# Mutations in an antibody Fv against a Nocardioides acyl carrier protein

Target, acyl carrier protein from Nocardioides: MTENGRERIERILVQEWSELLPEATVEPSSNIFALGAHSLMIGRIASRCRARHGIDLEFAAFFELPVIRDLARSAAERAAAS

Starting Fv, with heavy chain (HC) and light chain (LC) each numbered sequentially: VH: EVQLVESGGGLVQPGGSLRLSCAASGFTFSSSAMNWVRQAPGKGLEWVSYINSAGDTTYYADSVKGRFTISRDNAKNSLYLQMNSLRAEDTAVYYCARLLFGGGYAFYFDHWGQGTLVTVSS VL: DIQLTQSPSSLSASVGDRVTITCQASQDVYSYLNWYQQKPGKAPKLLIYDATTLHTGVPSRFSGSGSGTDFTFTISSLQPEDIATYYCQQIWTPISITFGGGTKVEIK

Structure prediction before any mutation:
């Protein structure tokens, strides 16, 4: 069974952020900045999402939607619209 | 042209409340994150608060957390700062500022209002 | 919070002089440092962003350099209209935005 687009992107973001923040508990409800994320990490996450998973995330979107679940929802909606 | 106009400043006693407004025009307000920055008389700039374009994510400087609330009404092109439990150290000119994403990693305040003075004195 | 220390806090110089202001961050902020000019009685105005990039319409006598923790702002030939206070600013994350203490520039 395939995940829906939102659930897939959410799982991927949790996975990728967990790799960069190994001391943090990363959950879909997590605000990345509360976990210690900064602009350089965001650049790396965006690059990894594109290269590993074929997901395009705008750098500014992480600042607008810092909660992982919210970003995943927005990204899934954008992908479905295209 | 981009315009930001603050209002609502005035004299208030310690412990009092005040609500600042910032009227925006000349740009798509609903697409921009907004900030409040203050400057005490004769002193430097101090960031106060951030709100994202949708209005559902907010951040505050430690000095104002729990006392100040930033909000926005995108239908009215307006930014607000509700200030409660005011203290003498909150005396400052309050500016609203547009946060612009300039590509790559660049964020900056590209436009500022003229400021509104808040004086907290007994 | 990231502390930004500007030096000097004030200076006086003659028209035509080269003016240099430094900003030191308490931790690495990469290139995420901006410079603002505030003339007396006015709101701040962006001059430089991303450490080195001049904002549109800013005269070429203004420049910025540095990365990491040590940043420099330079006016190559001071003009009378450059009387102002200058501030560095960092935006490492949106939850912690800080300004330097400012450098007041006056004409002798």
């Amino acid at each position: 069974m395939t995940e829906n687009g939102r659930e897939r992107i959410e799982r991927i973001l949790v996975q990728e952020w967990s790799e960069l923040l190994p001391e943090a508990t990363v959950e879909p409800s997590s605000n990345i900045f509360a976990l210690g994320a900064h602009s350089l990490m965001i650049g790396r996450i965006a690059s990894r999402c594109r290269a590993r998973h074929g997901i395009d995330l705008e750098f500014a979107a992480f600042f607008e939607l810092p909660v992982i679940r919210d970003l995943a929802r927005s990204a899934a909606e954008r992908a479905a619209a295209s | 042209e981009v315009q930001l106009v603050e209002s609502g400043g005035g004299l208030v006693q310690p412990g009092g409340s005040l609500r600042l407004s910032c009227a925006a025009s000349g740009f798509t307000f609903s697409s921009s994150a907004m900030n409040w920055v203050r400057q005490a008389p004769g002193k430097g700039l101090e960031w106060v608060s951030y709100i994202n374009s949708a209005g559902d994510t907010t951040y505050y400087a430690d000095s104002v957390k729990g006392r100040f609330t930033i909000s926005r009404d995108n239908a009215k092109n307006s930014l607000y700062l509700q200030m409660n439990s005011l203290r003498a150290e909150d005396t400052a000119v309050y500016y609203c500022a547009r946060l612009l994403f300039g590509g790559g990693y660049a964020f900056y305040f590209d436009h500022w209002g003229q400021g509104t003075l808040v004086t907290v004195s007994s | 919070d990231i502390q930004l220390t500007q030096s000097p806090s004030s200076l006086s110089a003659s028209v035509g002089d080269r003016v240099t202001i430094t900003c030191q961050a308490s931790q690495d902020v990469y290139s995420y440092l901006n410079w603002y000019q505030q003339k007396p009685g006015k709101a701040p105005k962006l001059l430089i962003y991303d450490a080195t990039t001049l904002h549109t319409g800013v005269p070429s006598r203004f420049s910025g350099s540095g990365s990491g923790t040590d940043f420099t702002f330079t006016i190559s030939s001071l003009q009378p209209e450059d009387i102002a206070t200058y501030y560095c600013q960092q935006i490492w994350t949106p939850i912690s935005i800080t300004f330097g203490g400012g450098t007041k520039v006056e004409i002798k």

All structures and binding changes here came from computational prediction, not measurement.

## HC S53A

HC S53A, when placed in the starting design, shifted predicted binding sharply for the worse. HC Ser53, in CDR-H2, had hydrogen-bonded to target Glu64 through both its backbone and its side chain. Alanine lacks the hydroxyl, which probably mattered, although the variant gave no reliable pose to inspect. The starting sequence remained the working design.

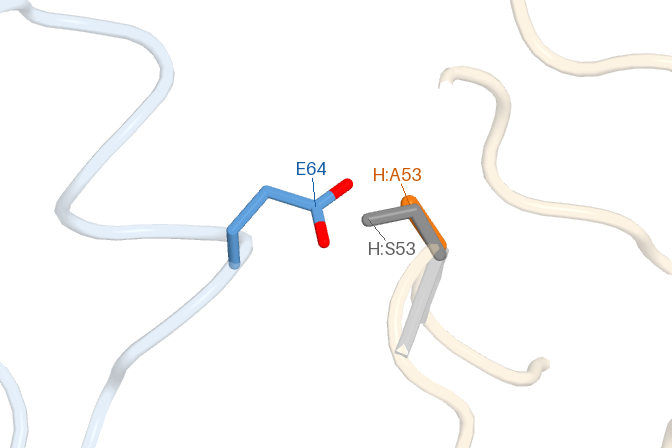
HC S53A laid onto the earlier pose beside target Glu64, with the old side chain gray, the new one orange and the target blue. Here and below, any dashes link polar atoms that lie close in one sampled model; the text goes by what most predictions agree on, which may be fewer bonds.

## HC T57V

In the modelled complex, HC T57V was an affinity-enhancing change. This CDR-H2 residue rested against target Pro66 both before and after. Valine is nearly the same shape as threonine but has a methyl in place of the hydroxyl, which plausibly suited the nonpolar proline ring better. The mutation joined the working design.

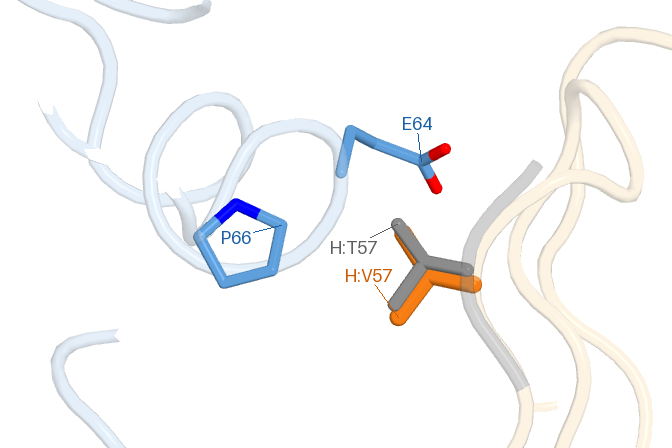
HC T57V with target Glu64 and Pro66.

## HC S53A alongside HC Val57

HC S53A, now on the Val57 background, again greatly weakened predicted binding. Serine still made its hydrogen bonds to target Glu64 in the working design, and alanine again left no dependable pose. The nearby valine evidently could not compensate, so Ser53 stayed.

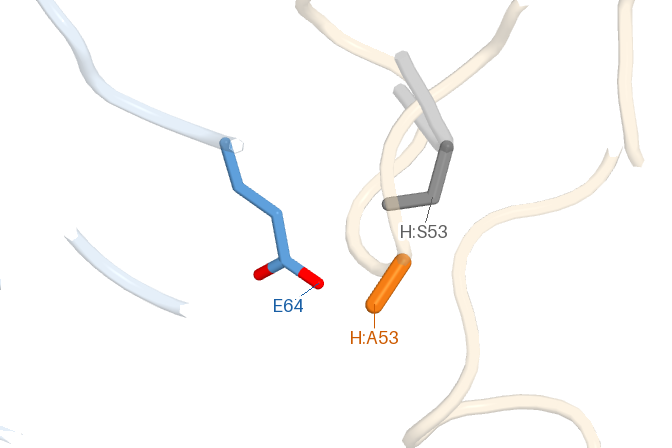
HC S53A near target Glu64.

## LC P94D

With LC P94D, the Fv was predicted to bind far more loosely. LC Pro94, in CDR-L3, had nestled against target Phe33 and Phe63. The variant could not be placed with confidence, but a carboxylate is a poor partner for aromatic faces, and removing proline may also have relaxed the loop. It was dropped.

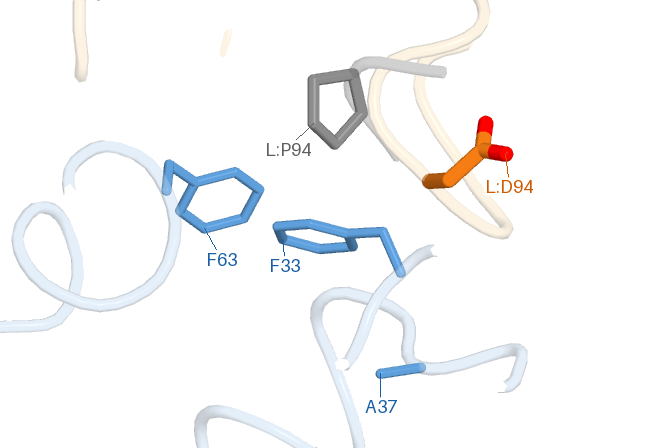
LC P94D laid onto the earlier pose, with target Phe33, Ala37 and Phe63.

## LC W92L

The LC W92L variant seemed, in the model, to bind more strongly than the working design. Leucine preserved this CDR-L3 position's packing on target His38 and its backbone hydrogen bond to target Ser39, though a backbone-to-backbone bond with that serine dropped out. Meanwhile, LC Tyr30 gained contact with His38. The smaller side chain may have made room for the tyrosine. Leu92 was carried forward.

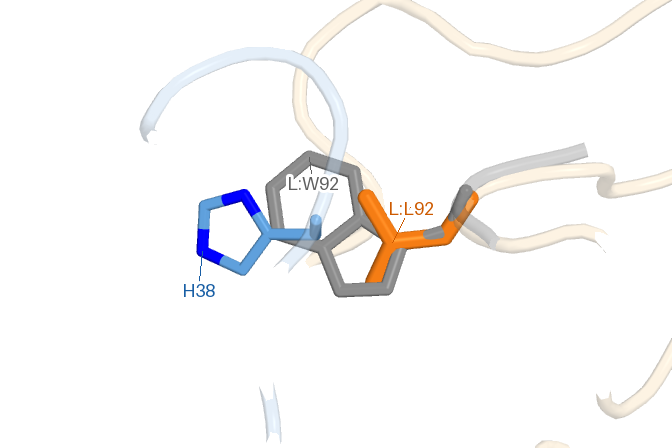
LC W92L with target His38.

## LC P94R

Introduced into the working design, LC P94R was a major setback for predicted binding. Proline's fit against target Phe33 and Phe63 gave way to a complex with no trustworthy pose. Both charges had now fared badly here, suggesting that the site favored a compact, nonpolar ring. Pro94 was kept.

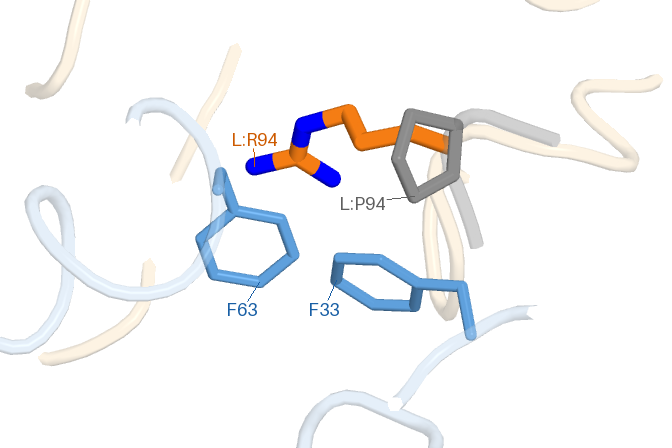
LC P94R with target Phe33 and Phe63.

## HC Y50K

HC Y50K shifted computed binding very unfavorably and was discarded. In the working design, this CDR-H2 tyrosine only grazed target Phe63, as did the lysine. The losses appeared elsewhere: HC Phe101 came away from Phe63, and LC Thr93 from target Phe33. Tyr50 may have supported the surrounding loops in a way that a flexible, charged side chain could not.

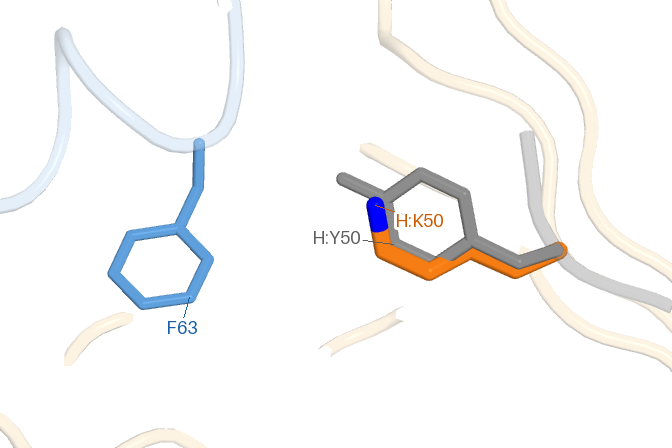
HC Y50K with target Phe63.

## LC I95P

LC I95P was an affinity-reducing change in the prediction. Isoleucine and proline both lay against target Phe33, so the contacts did not explain the drop. A proline directly after LC Pro94 might have restricted the CDR-L3 backbone awkwardly. Ile95 remained.

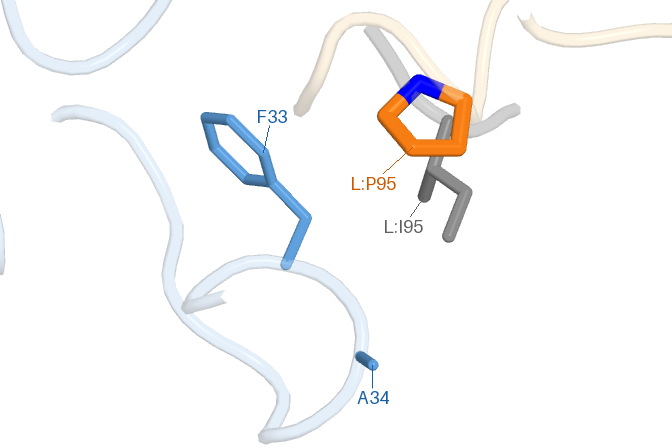
LC I95P with target Phe33 and Ala34.

## LC Y32T

LC Y32T had essentially no effect on predicted binding. The CDR-L1 tyrosine had packed against target Ser39 and hydrogen-bonded to the backbone of target Leu40, whereas threonine only brushed Ser39. HC Phe101 also lost target Phe63, HC Tyr105 lost target Gly43, and HC Asp56 came near the like-charged target Asp70. Why all this cost so little was unclear. With no gain, the working design kept Tyr32.

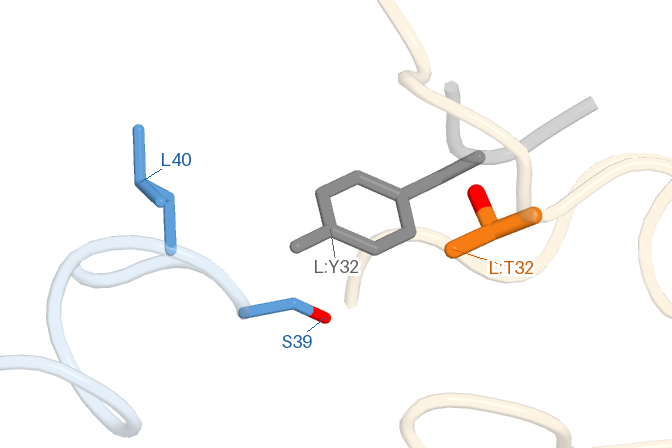
LC Y32T with target Ser39 and Leu40.

## HC S53Y

The Fv carrying HC S53Y was expected to bind much more loosely. Tyrosine kept the backbone hydrogen bond to target Glu64 but replaced serine's side-chain bond with packing. HC Tyr105 gained a backbone hydrogen bond to target Ser39, while LC Leu92 lost its own and HC Phe101 left target Phe63. The bulky ring probably disturbed how the Fv sat, and it was not retained.

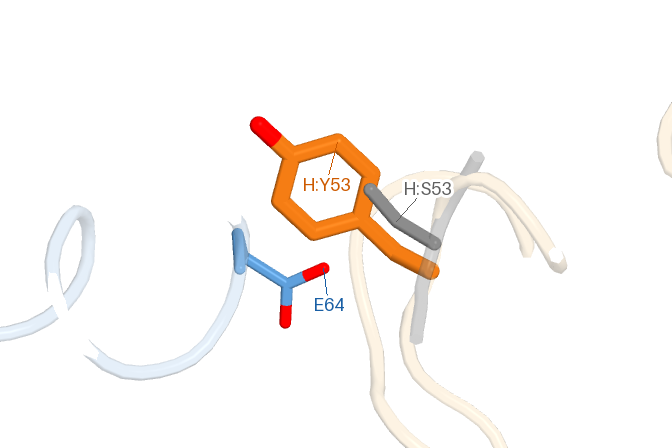
HC S53Y with target Glu64.

## HC N52I

The HC N52I variant appeared to bind far less strongly than the working design in the calculation. HC Asn52, in CDR-H2, had leaned on target Glu64 and hydrogen-bonded to its backbone. Isoleucine's side chain cannot make that bond, a likely reason why no convincing pose emerged. Asn52 stayed.

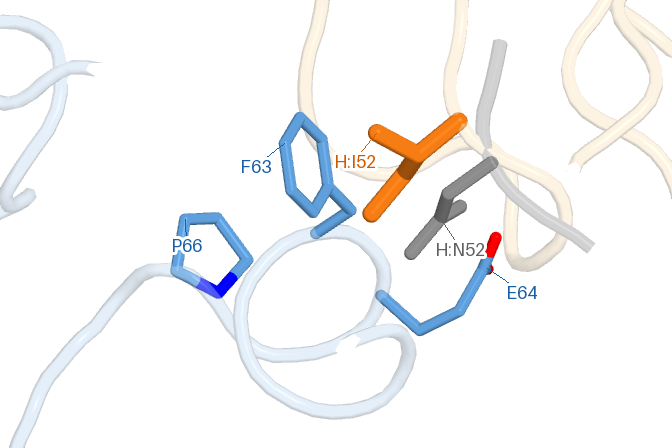
HC N52I with target Phe63, Glu64 and Pro66.

## LC P94S

LC P94S was a severe setback for modelled binding and was set aside. Like aspartate and arginine, serine yielded no reliable pose. Since it is small and uncharged, neither bulk nor charge could account for the whole pattern. The common factor was probably the loss of proline's rigidity, its nonpolar contact with target Phe33 and Phe63, or both.

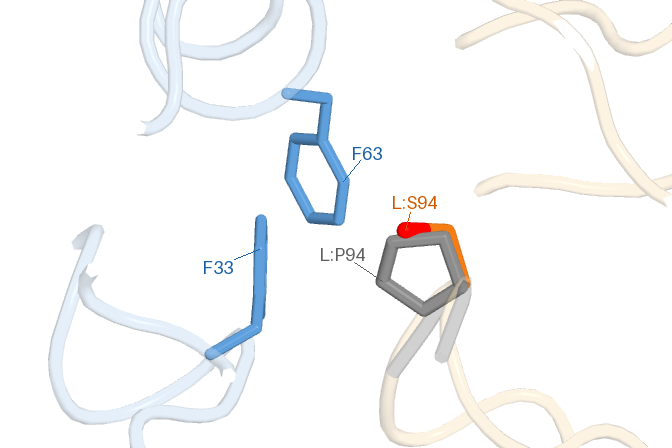
LC P94S with target Phe33 and Phe63.

## HC F101S

Placed in the working design, HC F101S moved predicted binding in an unfavorable direction. The CDR-H3 phenylalanine had covered target Phe59, Ala60 and Phe63, but serine only just reached Ala60. A short, polar side chain presumably left this hydrophobic helical surface poorly covered. Phe101 was retained.

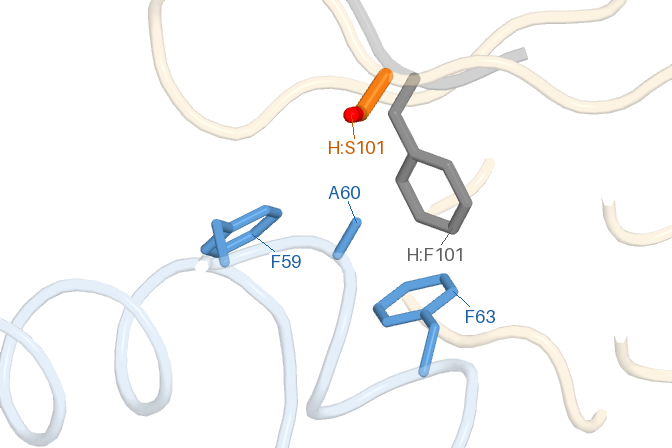
HC F101S with target Phe59, Ala60 and Phe63.

## LC Y30T

For the modelled complex, LC Y30T was an affinity-reducing mutation. LC Tyr30, in CDR-L1, had rested on target His38 and Leu40, while threonine managed only a glancing contact with Leu40. It was likely too short to span them, consistent with the idea that Tyr30 contributed to the gain from LC W92L. The tyrosine stayed.

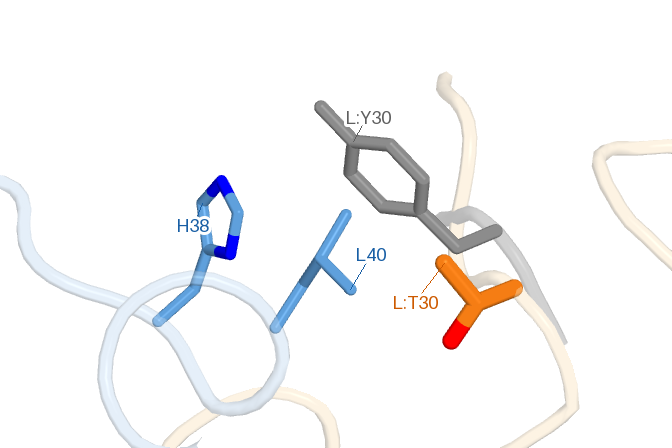
LC Y30T with target His38 and Leu40.

## HC S53H

HC S53H greatly weakened computed binding and was rejected. Histidine kept both the backbone and side-chain hydrogen bonding to target Glu64 and added packing, yet HC Phe101 lost target Ala60 and Phe63. Hydrogen bonding alone was therefore not enough. Taken with alanine and tyrosine, this suggested that the position needed a side chain both small and able to donate a hydrogen bond.

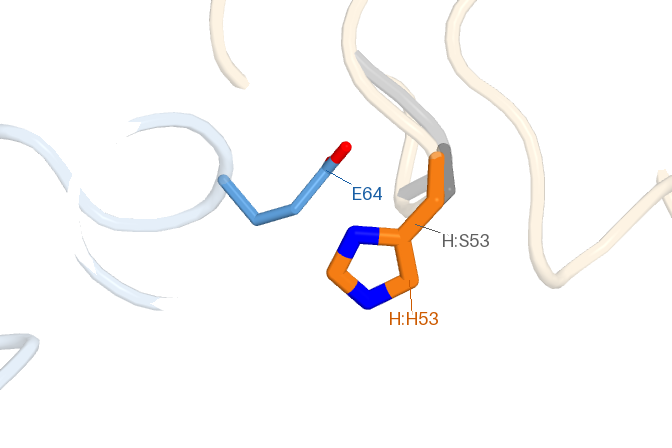
HC S53H with target Glu64.

## LC I95N

With LC I95N, the Fv was predicted to bind about as tightly as the working design. Isoleucine's packing on target Phe33 became a light touch on Phe33 and Ala34. That packing thus seemed dispensable, which fitted a backbone explanation for the earlier proline result. Ile95 was left in place.

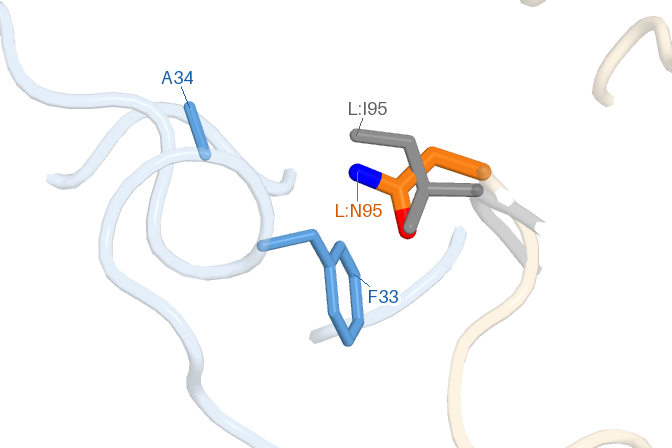
LC I95N with target Phe33 and Ala34.

## HC Y105N

The model suggested that the HC Y105N variant bound more strongly than the working design. The CDR-H3 tyrosine had contacted target Gly43 and Phe59, and asparagine kept only Phe59. No new contact accounted for the gain, though a smaller side chain may have fitted more easily against the target's helices. The mutation was carried forward.

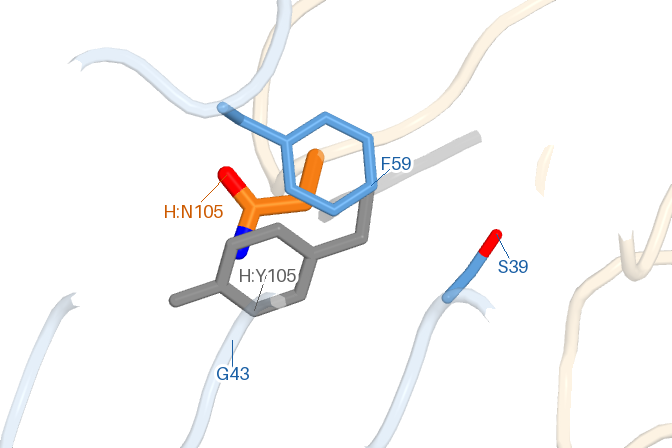
HC Y105N with target Ser39, Gly43 and Phe59.

## The resulting design and what this target wants

The best design combined HC T57V, LC W92L and HC Y105N. It had a confidently modelled interface and was predicted to bind far better than the starting Fv.

Its sequence: VH: EVQLVESGGGLVQPGGSLRLSCAASGFTFSSSAMNWVRQAPGKGLEWVSYINSAGDVTYYADSVKGRFTISRDNAKNSLYLQMNSLRAEDTAVYYCARLLFGGGNAFYFDHWGQGTLVTVSS VL: DIQLTQSPSSLSASVGDRVTITCQASQDVYSYLNWYQQKPGKAPKLLIYDATTLHTGVPSRFSGSGSGTDFTFTISSLQPEDIATYYCQQILTPISITFGGGTKVEIK

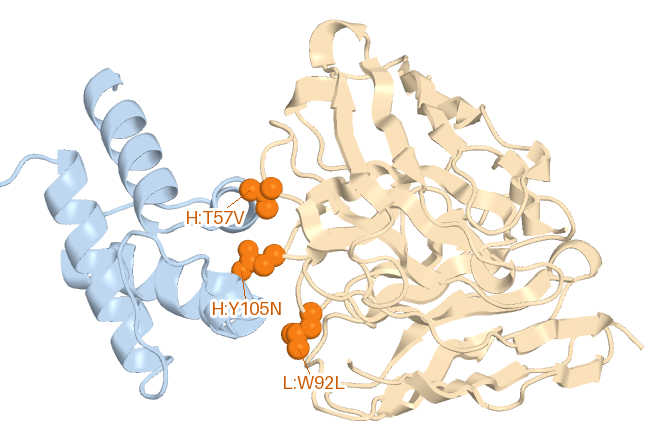
The whole final complex, with the target pale blue, the binder pale orange and the side chains that differ from the start as orange spheres.

The predictions favored a close polar fit around target Glu64, with HC Asn52 bonding to its backbone and the small HC Ser53 to its side chain. Next door, target Pro66 was better matched by a nonpolar valine at HC position 57 than by threonine.

On the target's aromatic surface, the predictions favored ring-shaped, nonpolar partners: HC Phe101 across Phe59, Ala60 and Phe63, and LC Pro94 against Phe33 and Phe63. HC Tyr50 mattered despite little direct contact. HC Phe107 and LC Thr93 also packed on this surface, and HC Tyr59 hydrogen-bonded to target Asn31, but these were never varied.

Larger was not always better. Around target His38 to Leu40, the preferred pairing was leucine at LC position 92, its backbone bonded to target Ser39, with the long reach of LC Tyr30. At HC position 105, asparagine was favored over tyrosine. LC position 32 tolerated threonine, and LC position 95 tolerated asparagine.

The predictions argued against removing the hydrogen-bonding side chains at HC positions 52 and 53, adding bulk at HC position 53, putting lysine at HC position 50, or shortening HC Phe101 or LC Tyr30. They also disfavored polar or charged replacements for LC Pro94, and a second proline right after it.